# Mutational analysis of a minibinder against a flavodoxin-like protein

The target is a flavodoxin-like domain-containing protein from Actinomycetota.

Target sequence: MKGLVVYYSKYGNGKIIAEAIASGLRETGHDIAVSDVGEKDTGPDFDFIVVGSPTRAGRMMGSVKRFIGRELKQAAWKGKKFIAFGTGFRPKGSGKFDQMGAKSAEKVYDAIRKAGLEPMMEAQKFFVKDMQGPLEEGEQERAVELGRSVGRLIRTG

Starting binder sequence: MKMEFLFADINEEVLPQVEDAVRKYLPIFEEARRRGEDIDVSFDGDYEAGGRTYLIMVDKDADDPDKAWLGVVDRNEAREIAVIKLTLN

The two are predicted to dock like this:
Amino acid sequence: MKGLVVYYSKYGNGKIIAEAIASGLRETGHDIAVSDVGEKDTGPDFDFIVVGSPTRAGRMMGSVKRFIGRELKQAAWKGKKFIAFGTGFRPKGSGKFDQMGAKSAEKVYDAIRKAGLEPMMEAQKFFVKDMQGPLEEGEQERAVELGRSVGRLIRTG
Amino acid sequence: MKMEFLFADINEEVLPQVEDAVRKYLPIFEEARRRGEDIDVSFDGDYEAGGRTYLIMVDKDADDPDKAWLGVVDRNEAREIAVIKLTLN
């Protein structure tokens, strides 16, 4: 299948995750384009999309939100499958103040579903040690395995 | 300008740093509004208070041209400790 991975990444964490997901998908035989949201040429010919954003102030990046609302609302995307991911801090406790980390994943998920696409899975969260990086140990590998798992699922159709 | 604290686990030493970040952000935001650009307007700054390091982030709202979002991270704790809505008119 032909897939598109679109991301915004201020400090590189989201780019590493996007490329890792794409790597796992390619290993299972899919044609994957990876693009920064600011340099996006979406073309109409993708079968599915992966979209990711960092979490800033508990929110997704504005450029990602605009991409979803403008590009993914178009008829060519209606009913196509998606994966949403976000980067941020792992929750440190059970209080409501501890739940703001990686919340962009849920925001991206909700926005794409409202645009008329169908989720492949729940929103995916990838955790950082610090906003400027690095990722927590194992997160890049977990993103590669996500791509492999999805790629195996959709390969035979 | 109006600040609405949506949640905050910050002490009084951090509040002046929030105000300083807003003051630095405002001319960047004003320039982007004047140019009519449909882009992210984003500011990040490291701040020291009470022996701790904070990252203060301010981003333009995606939909409302008069709004921005401010987040405060305690870098020593790797934790978001505040989200503040800014109304810039």

All structures and outcomes here are computed predictions, with no binding measured.

## Step 1

Changing L to F at position 55 and A to N at position 78 seems to do little to predicted binding. On binder strand 3, F55 rests against target M131, as leucine does. On strand 5, N78 keeps the contact with target F89 and adds a hydrogen bond to the target K129 backbone. Salt bridges to target R66 and R70 disappear elsewhere, possibly offsetting that bond. The starting design remains the incumbent.

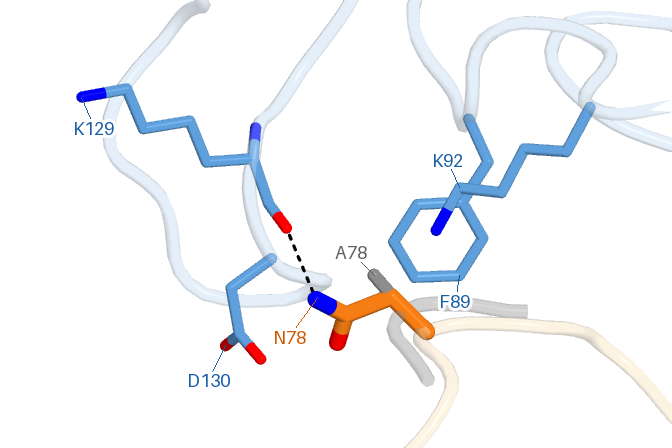
A to N at position 78, with the old side chain gray, the new one orange, and target F89, K92, K129 and D130 blue. In every panel, a dashed line is a polar contact in that particular model; the text goes by what most predictions agree on, which may be fewer bonds.

## Step 2

Mutating D to P at position 38, G to A at position 71 and R to K at position 79 is a probable large impairment in the prediction. Binder loop residue D38 pairs with target R66 and R70, whereas uncharged proline only grazes R66. Binder A71 settles against target A57, and K79 stays peripheral. The lost charge is a plausible cause, though it is not tested alone.

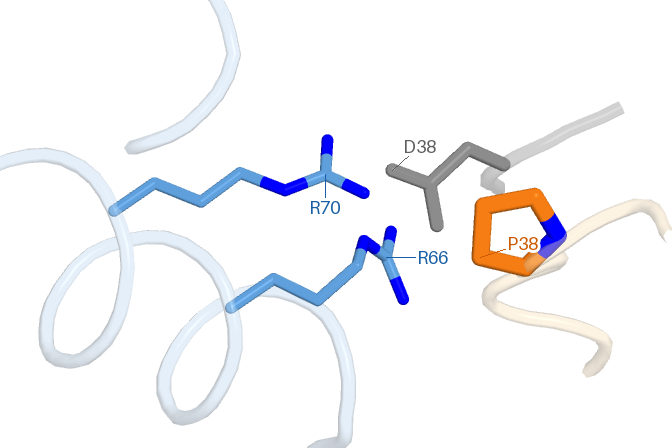
D to P at position 38, beside target R66 and R70.

## Step 3

With D to W at position 44, A to Q at position 62 and L to V at position 70, the predicted interface is likely far worse than the incumbent's. On binder strand 2, D44 forms salt bridges with target K10 and R56 and a hydrogen bond with Y11. Tryptophan trades this network for contact with target Q132, which may leave the basic patch poorly compensated. Binder Q62 loses contact with target K65, and V70 has no stable partner.

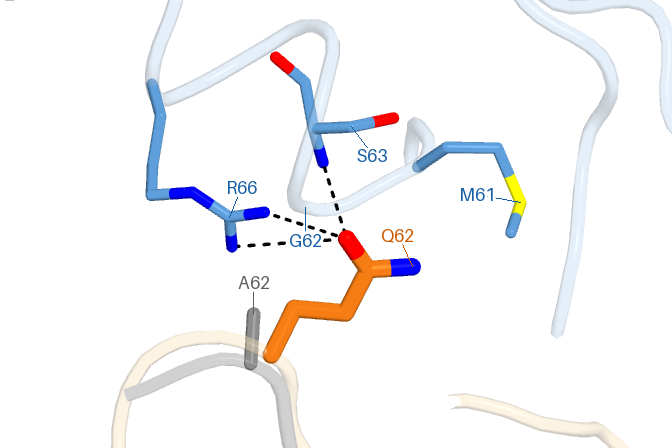
A to Q at position 62, with the old binder superposed on the new pose near target M61, G62, S63 and R66.

## Step 4

Changing D to N at position 46, A to G at position 78 and I to V at position 81 leaves the design a stronger predicted binder. All three strand residues only brush the target, and G78 gives up close contact with target F89. Elsewhere, binder I39 moves against target G62, S63 and R66, while salt bridges to R66 and R70 are lost. These contacts do not clearly explain the gain. The mutations carry forward in the new incumbent.

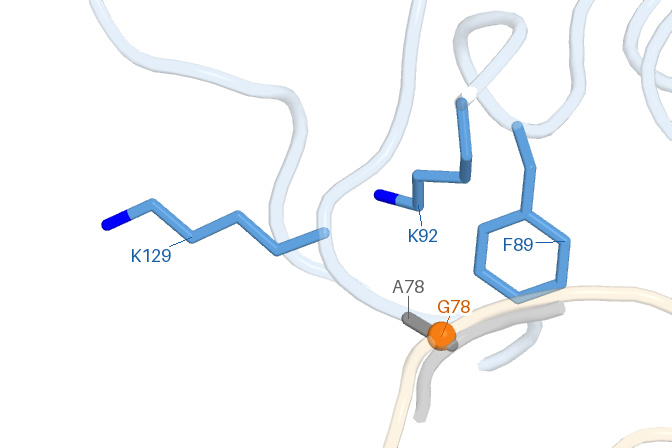
A to G at position 78, near target F89, K92 and K129.

## Step 5

With F to L at position 43 and G to V at position 71, predicted binding is down against the incumbent. Both strand positions make only marginal target contact before and after. Elsewhere contacts are both gained and lost, with binder D9 leaving target F97 and binder I39 leaving target G62 and S63. The effect may be indirect, through the seating of the binder's sheet.

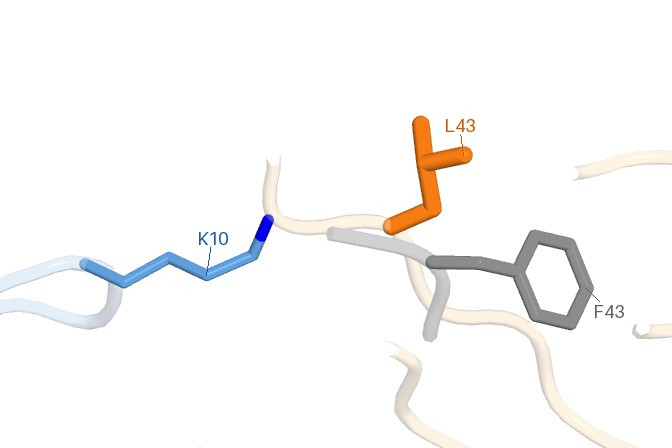
F to L at position 43, near target K10.

## Step 6

When R to M at position 79 and E to Q at position 80 are present, the binder's hold is predicted to loosen greatly. On binder strand 5, R79 lies against target F97, and E80 hydrogen-bonds to the target A57 backbone. Their replacements make only glancing contacts, and binder D38 loses its salt bridge to target R66. A neutral amide may anchor to this backbone less well than a carboxylate, but either mutation could be responsible.

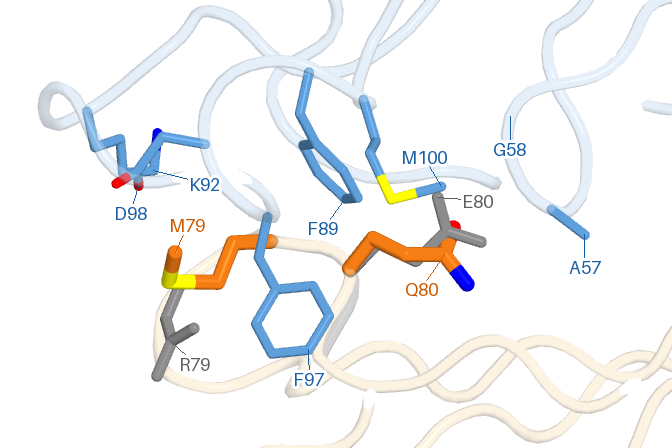
R to M at position 79 and E to Q at position 80, near target A57, G58, F89 and F97.

## Step 7

Changing D to R at position 40, D to A at position 61 and D to E at position 63 seems to hurt predicted binding severely. In the incumbent's loops, D40 hydrogen-bonds to target G62 and S63, while D61 and D63 pair with target R59 and K65, respectively. The mutant cannot be placed reliably, so its contacts are unknown. Removing acids and adding arginine plausibly conflicts with this basic surface.

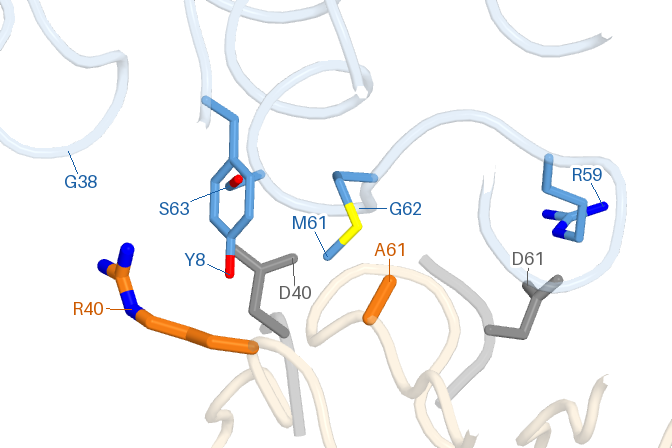
D to R at position 40 and D to A at position 61, shown with target R59, M61, G62 and S63.

## Step 8

Mutating D to E at position 63 and V to L at position 83 is modelled as a probable major impairment. Binder E63 retains the salt bridge to target K65, and L83, on strand 5, still meets target A57 but no longer M100. Binder D38 releases target R66, and binder I39 and D40 lose contacts with target G62. The longer side chains may shift the fit despite their conserved chemistry.

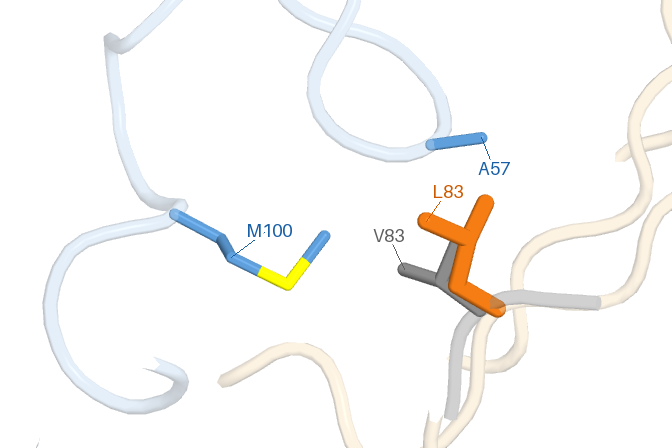
V to L at position 83, near target A57 and M100.

## Step 9

With I to E at position 39 and R to K at position 75, the predicted interface is likely better than the incumbent's. Binder E39 gives up isoleucine's packing, but its neighbours D38 and D40 regain salt bridges to target R70 and R66, respectively. Binder K75 preserves arginine's bonds to target D130 and Q132. A more acidic loop may suit the target's basic helix, although neither mutation is isolated. Both carry forward in the new incumbent.

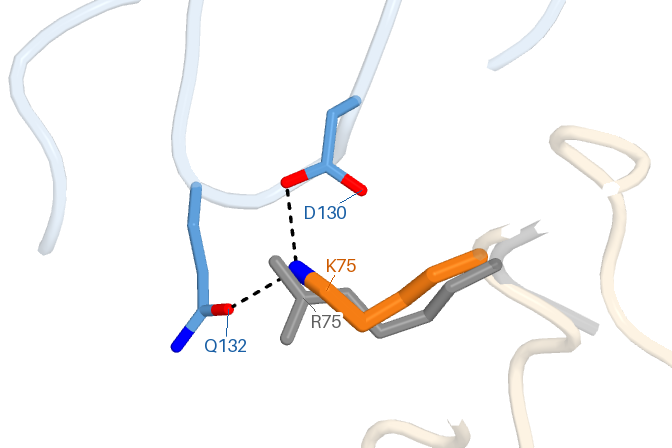
R to K at position 75, beside target D130 and Q132.

## Step 10

Changing P to K at position 16, S to Q at position 42 and E to R at position 48 leaves an about equally good predicted binder, so the incumbent stands. Binder K16 and R48 form no lasting target contacts. On strand 2, the longer Q42 reaches target Y8 with a hydrogen bond, while binder E80 loses contacts with target A57 and G58, perhaps cancelling any benefit.

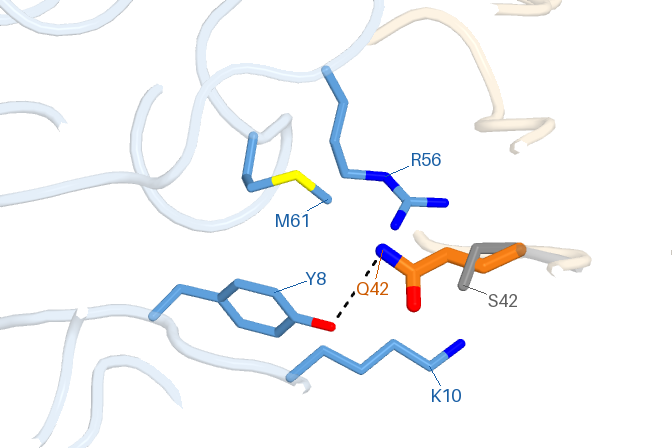
S to Q at position 42, near target Y8, K10, R56 and M61.

## Step 11

With S to Q at position 42 and E to R at position 77, predicted binding is roughly flat against the incumbent, which is retained. Binder Q42 hydrogen-bonds to target Y8 and K10. Binder loop residue R77 gains a backbone hydrogen bond with target K92. Meanwhile, binder D40 loses interactions with target S63 and R66, suggesting an even exchange.

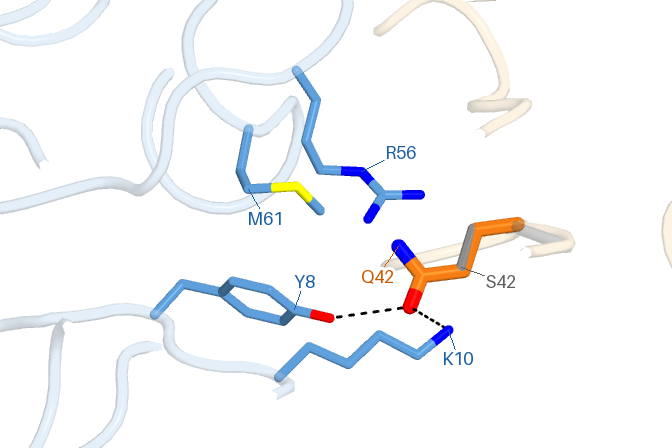
S to Q at position 42, with target Y8, K10, R56 and M61.

## Step 12

Provided E to R at position 19, S to Q at position 42 and E to R at position 77 are present together, the binder's grip is expected to stay about the same. Binder Q42 again bonds to target Y8 and K10, and binder R79 pairs with target D98. On the binder helix, R19 has no stable target partner, while loop residue R77 only skims target K92. The contacts do not explain why the added bonds bring no gain, and the incumbent stays.

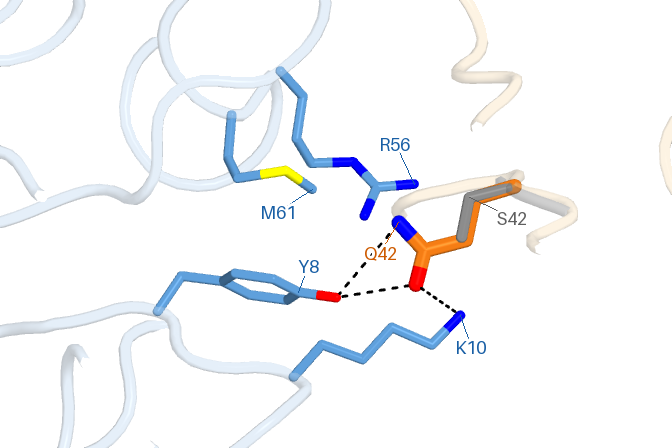
S to Q at position 42, among target Y8, K10, R56 and M61.

## Step 13

Changing V to I at position 58, V to A at position 73 and R to I at position 79 seems to leave predicted binding much as it is. Binder I58 remains marginal, A73 still reaches target F89, and position 79 switches from target K92 to F97. These strand positions appear to tolerate some variation in side chain. None of the mutations is kept.

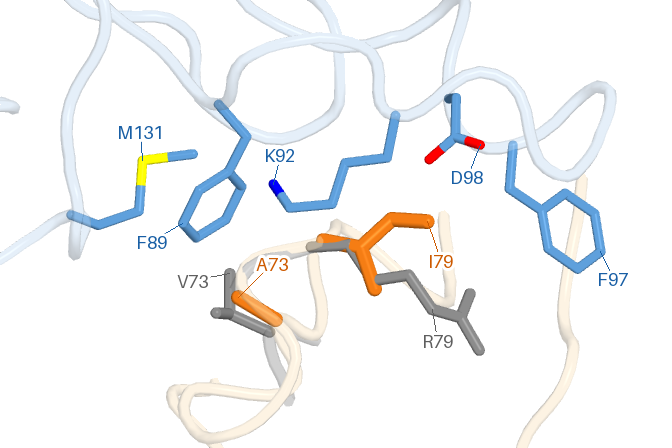
R to I at position 79 and V to A at position 73, near target F89, K92, F97 and M131.

## Step 14

Mutating D to Y at position 40, D to L at position 59 and V to W at position 83 is a probable severe impairment of predicted binding. Binder Y40 loses aspartate's bonds to target S63 and R66. On strand 3, L59 touches target R56 but cannot form the former salt bridge. Binder W83 spreads across target A57, G58, F97 and M100, yet the extra packing apparently cannot replace the polar anchors.

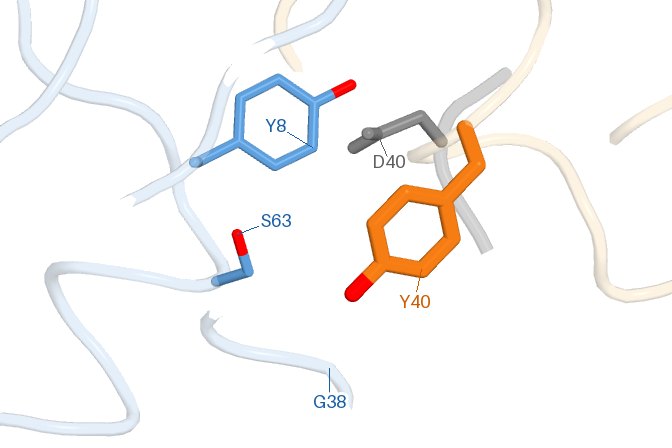
D to Y at position 40, with the old binder superposed on the new pose near target Y8, G38 and S63.

## Step 15

With D to E at position 40 and E to G at position 77, the modelled interface is likely worse than the incumbent's. Binder E40 keeps the hydrogen bonds to target S63 but loses the salt bridge to R66. Binder position 77 remains in faint contact with target K92. Glutamate may be too long to serve both partners, although glycine's flexibility could also contribute.

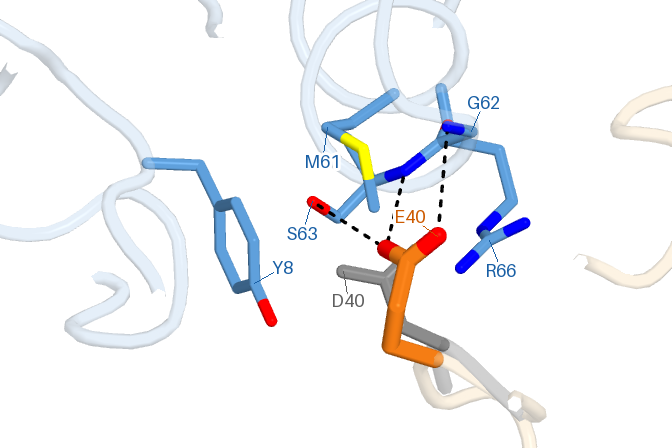
D to E at position 40, beside target Y8, M61, G62, S63 and R66.

## Step 16

Changing F to M at position 43 and G to A at position 71 leaves a weaker predicted binder. Neither position engages the target closely, before or after. However, neighbouring binder D44 loses its packing against target K10 and its salt bridge to R56, and binder E80 loses packing against target A57. As in step 5, replacing F43 may unsettle the sheet, though position 71 changes both times.

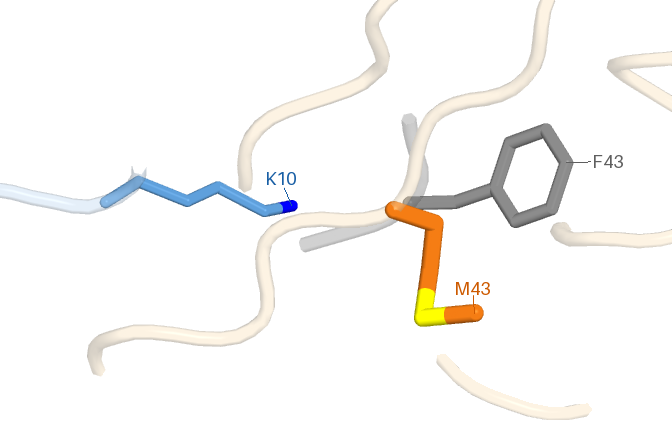
F to M at position 43, near target K10.

## Step 17

With G to A at position 71 and K to R at position 75, computed binding is essentially level with that of the incumbent, which is retained. Binder A71 rests on target A57, and R75 makes the same bonds as lysine to target D130 and Q132. Alanine's tolerance here suggests that the accompanying mutations matter more in steps 2 and 16.

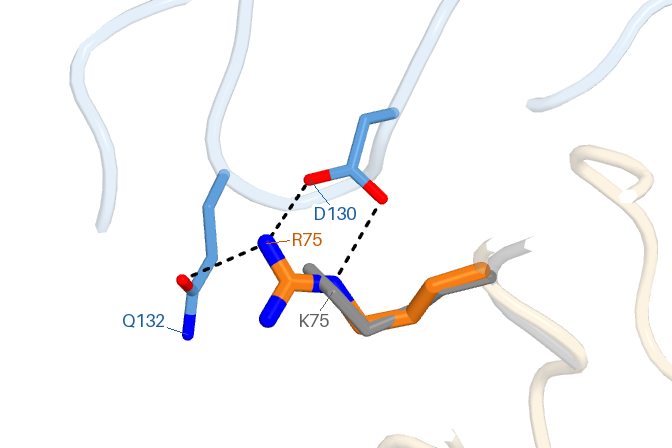
K to R at position 75, beside target D130 and Q132.

## Final design and target preferences

The best design emerges at step 9 and is predicted to bind far better than the start, with a confidently modelled interface. It carries I to E at position 39, D to N at position 46, R to K at position 75, A to G at position 78 and I to V at position 81.

Final binder sequence: MKMEFLFADINEEVLPQVEDAVRKYLPIFEEARRRGEDEDVSFDGNYEAGGRTYLIMVDKDADDPDKAWLGVVDKNEGREVAVIKLTLN

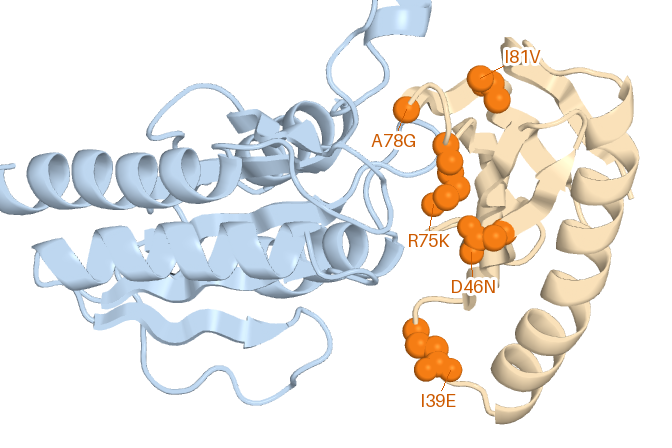
The final complex, with the target pale blue, the binder pale orange and side chains that differ from the start as orange spheres.

The predictions favor an acidic binder face against the target's basic residues. Binder D38 and D40 engage the target helix bearing S63, R66 and R70, and binder D44 bridges target K10 and R56. Binder D59, D61 and D63 pair with target R56, R59 and K65, respectively, while binder E80 holds the target backbone at A57 and G58. Opposite target D130, either lysine or arginine suits binder position 75.

Around these anchors, the favored design uses hydrophobic side chains: binder F7 against target F97, L55 against target M131, a small residue at 73 against target F89, and V83 against target A57.

The predictions disfavor combinations that remove or lengthen the anchoring acids, replace binder F43 or enlarge binder V83, although no mutation is tested alone. Extra hydrogen bonds from binder position 42 bring no net predicted benefit, so preserving the existing charge pairs appears more useful than adding contacts.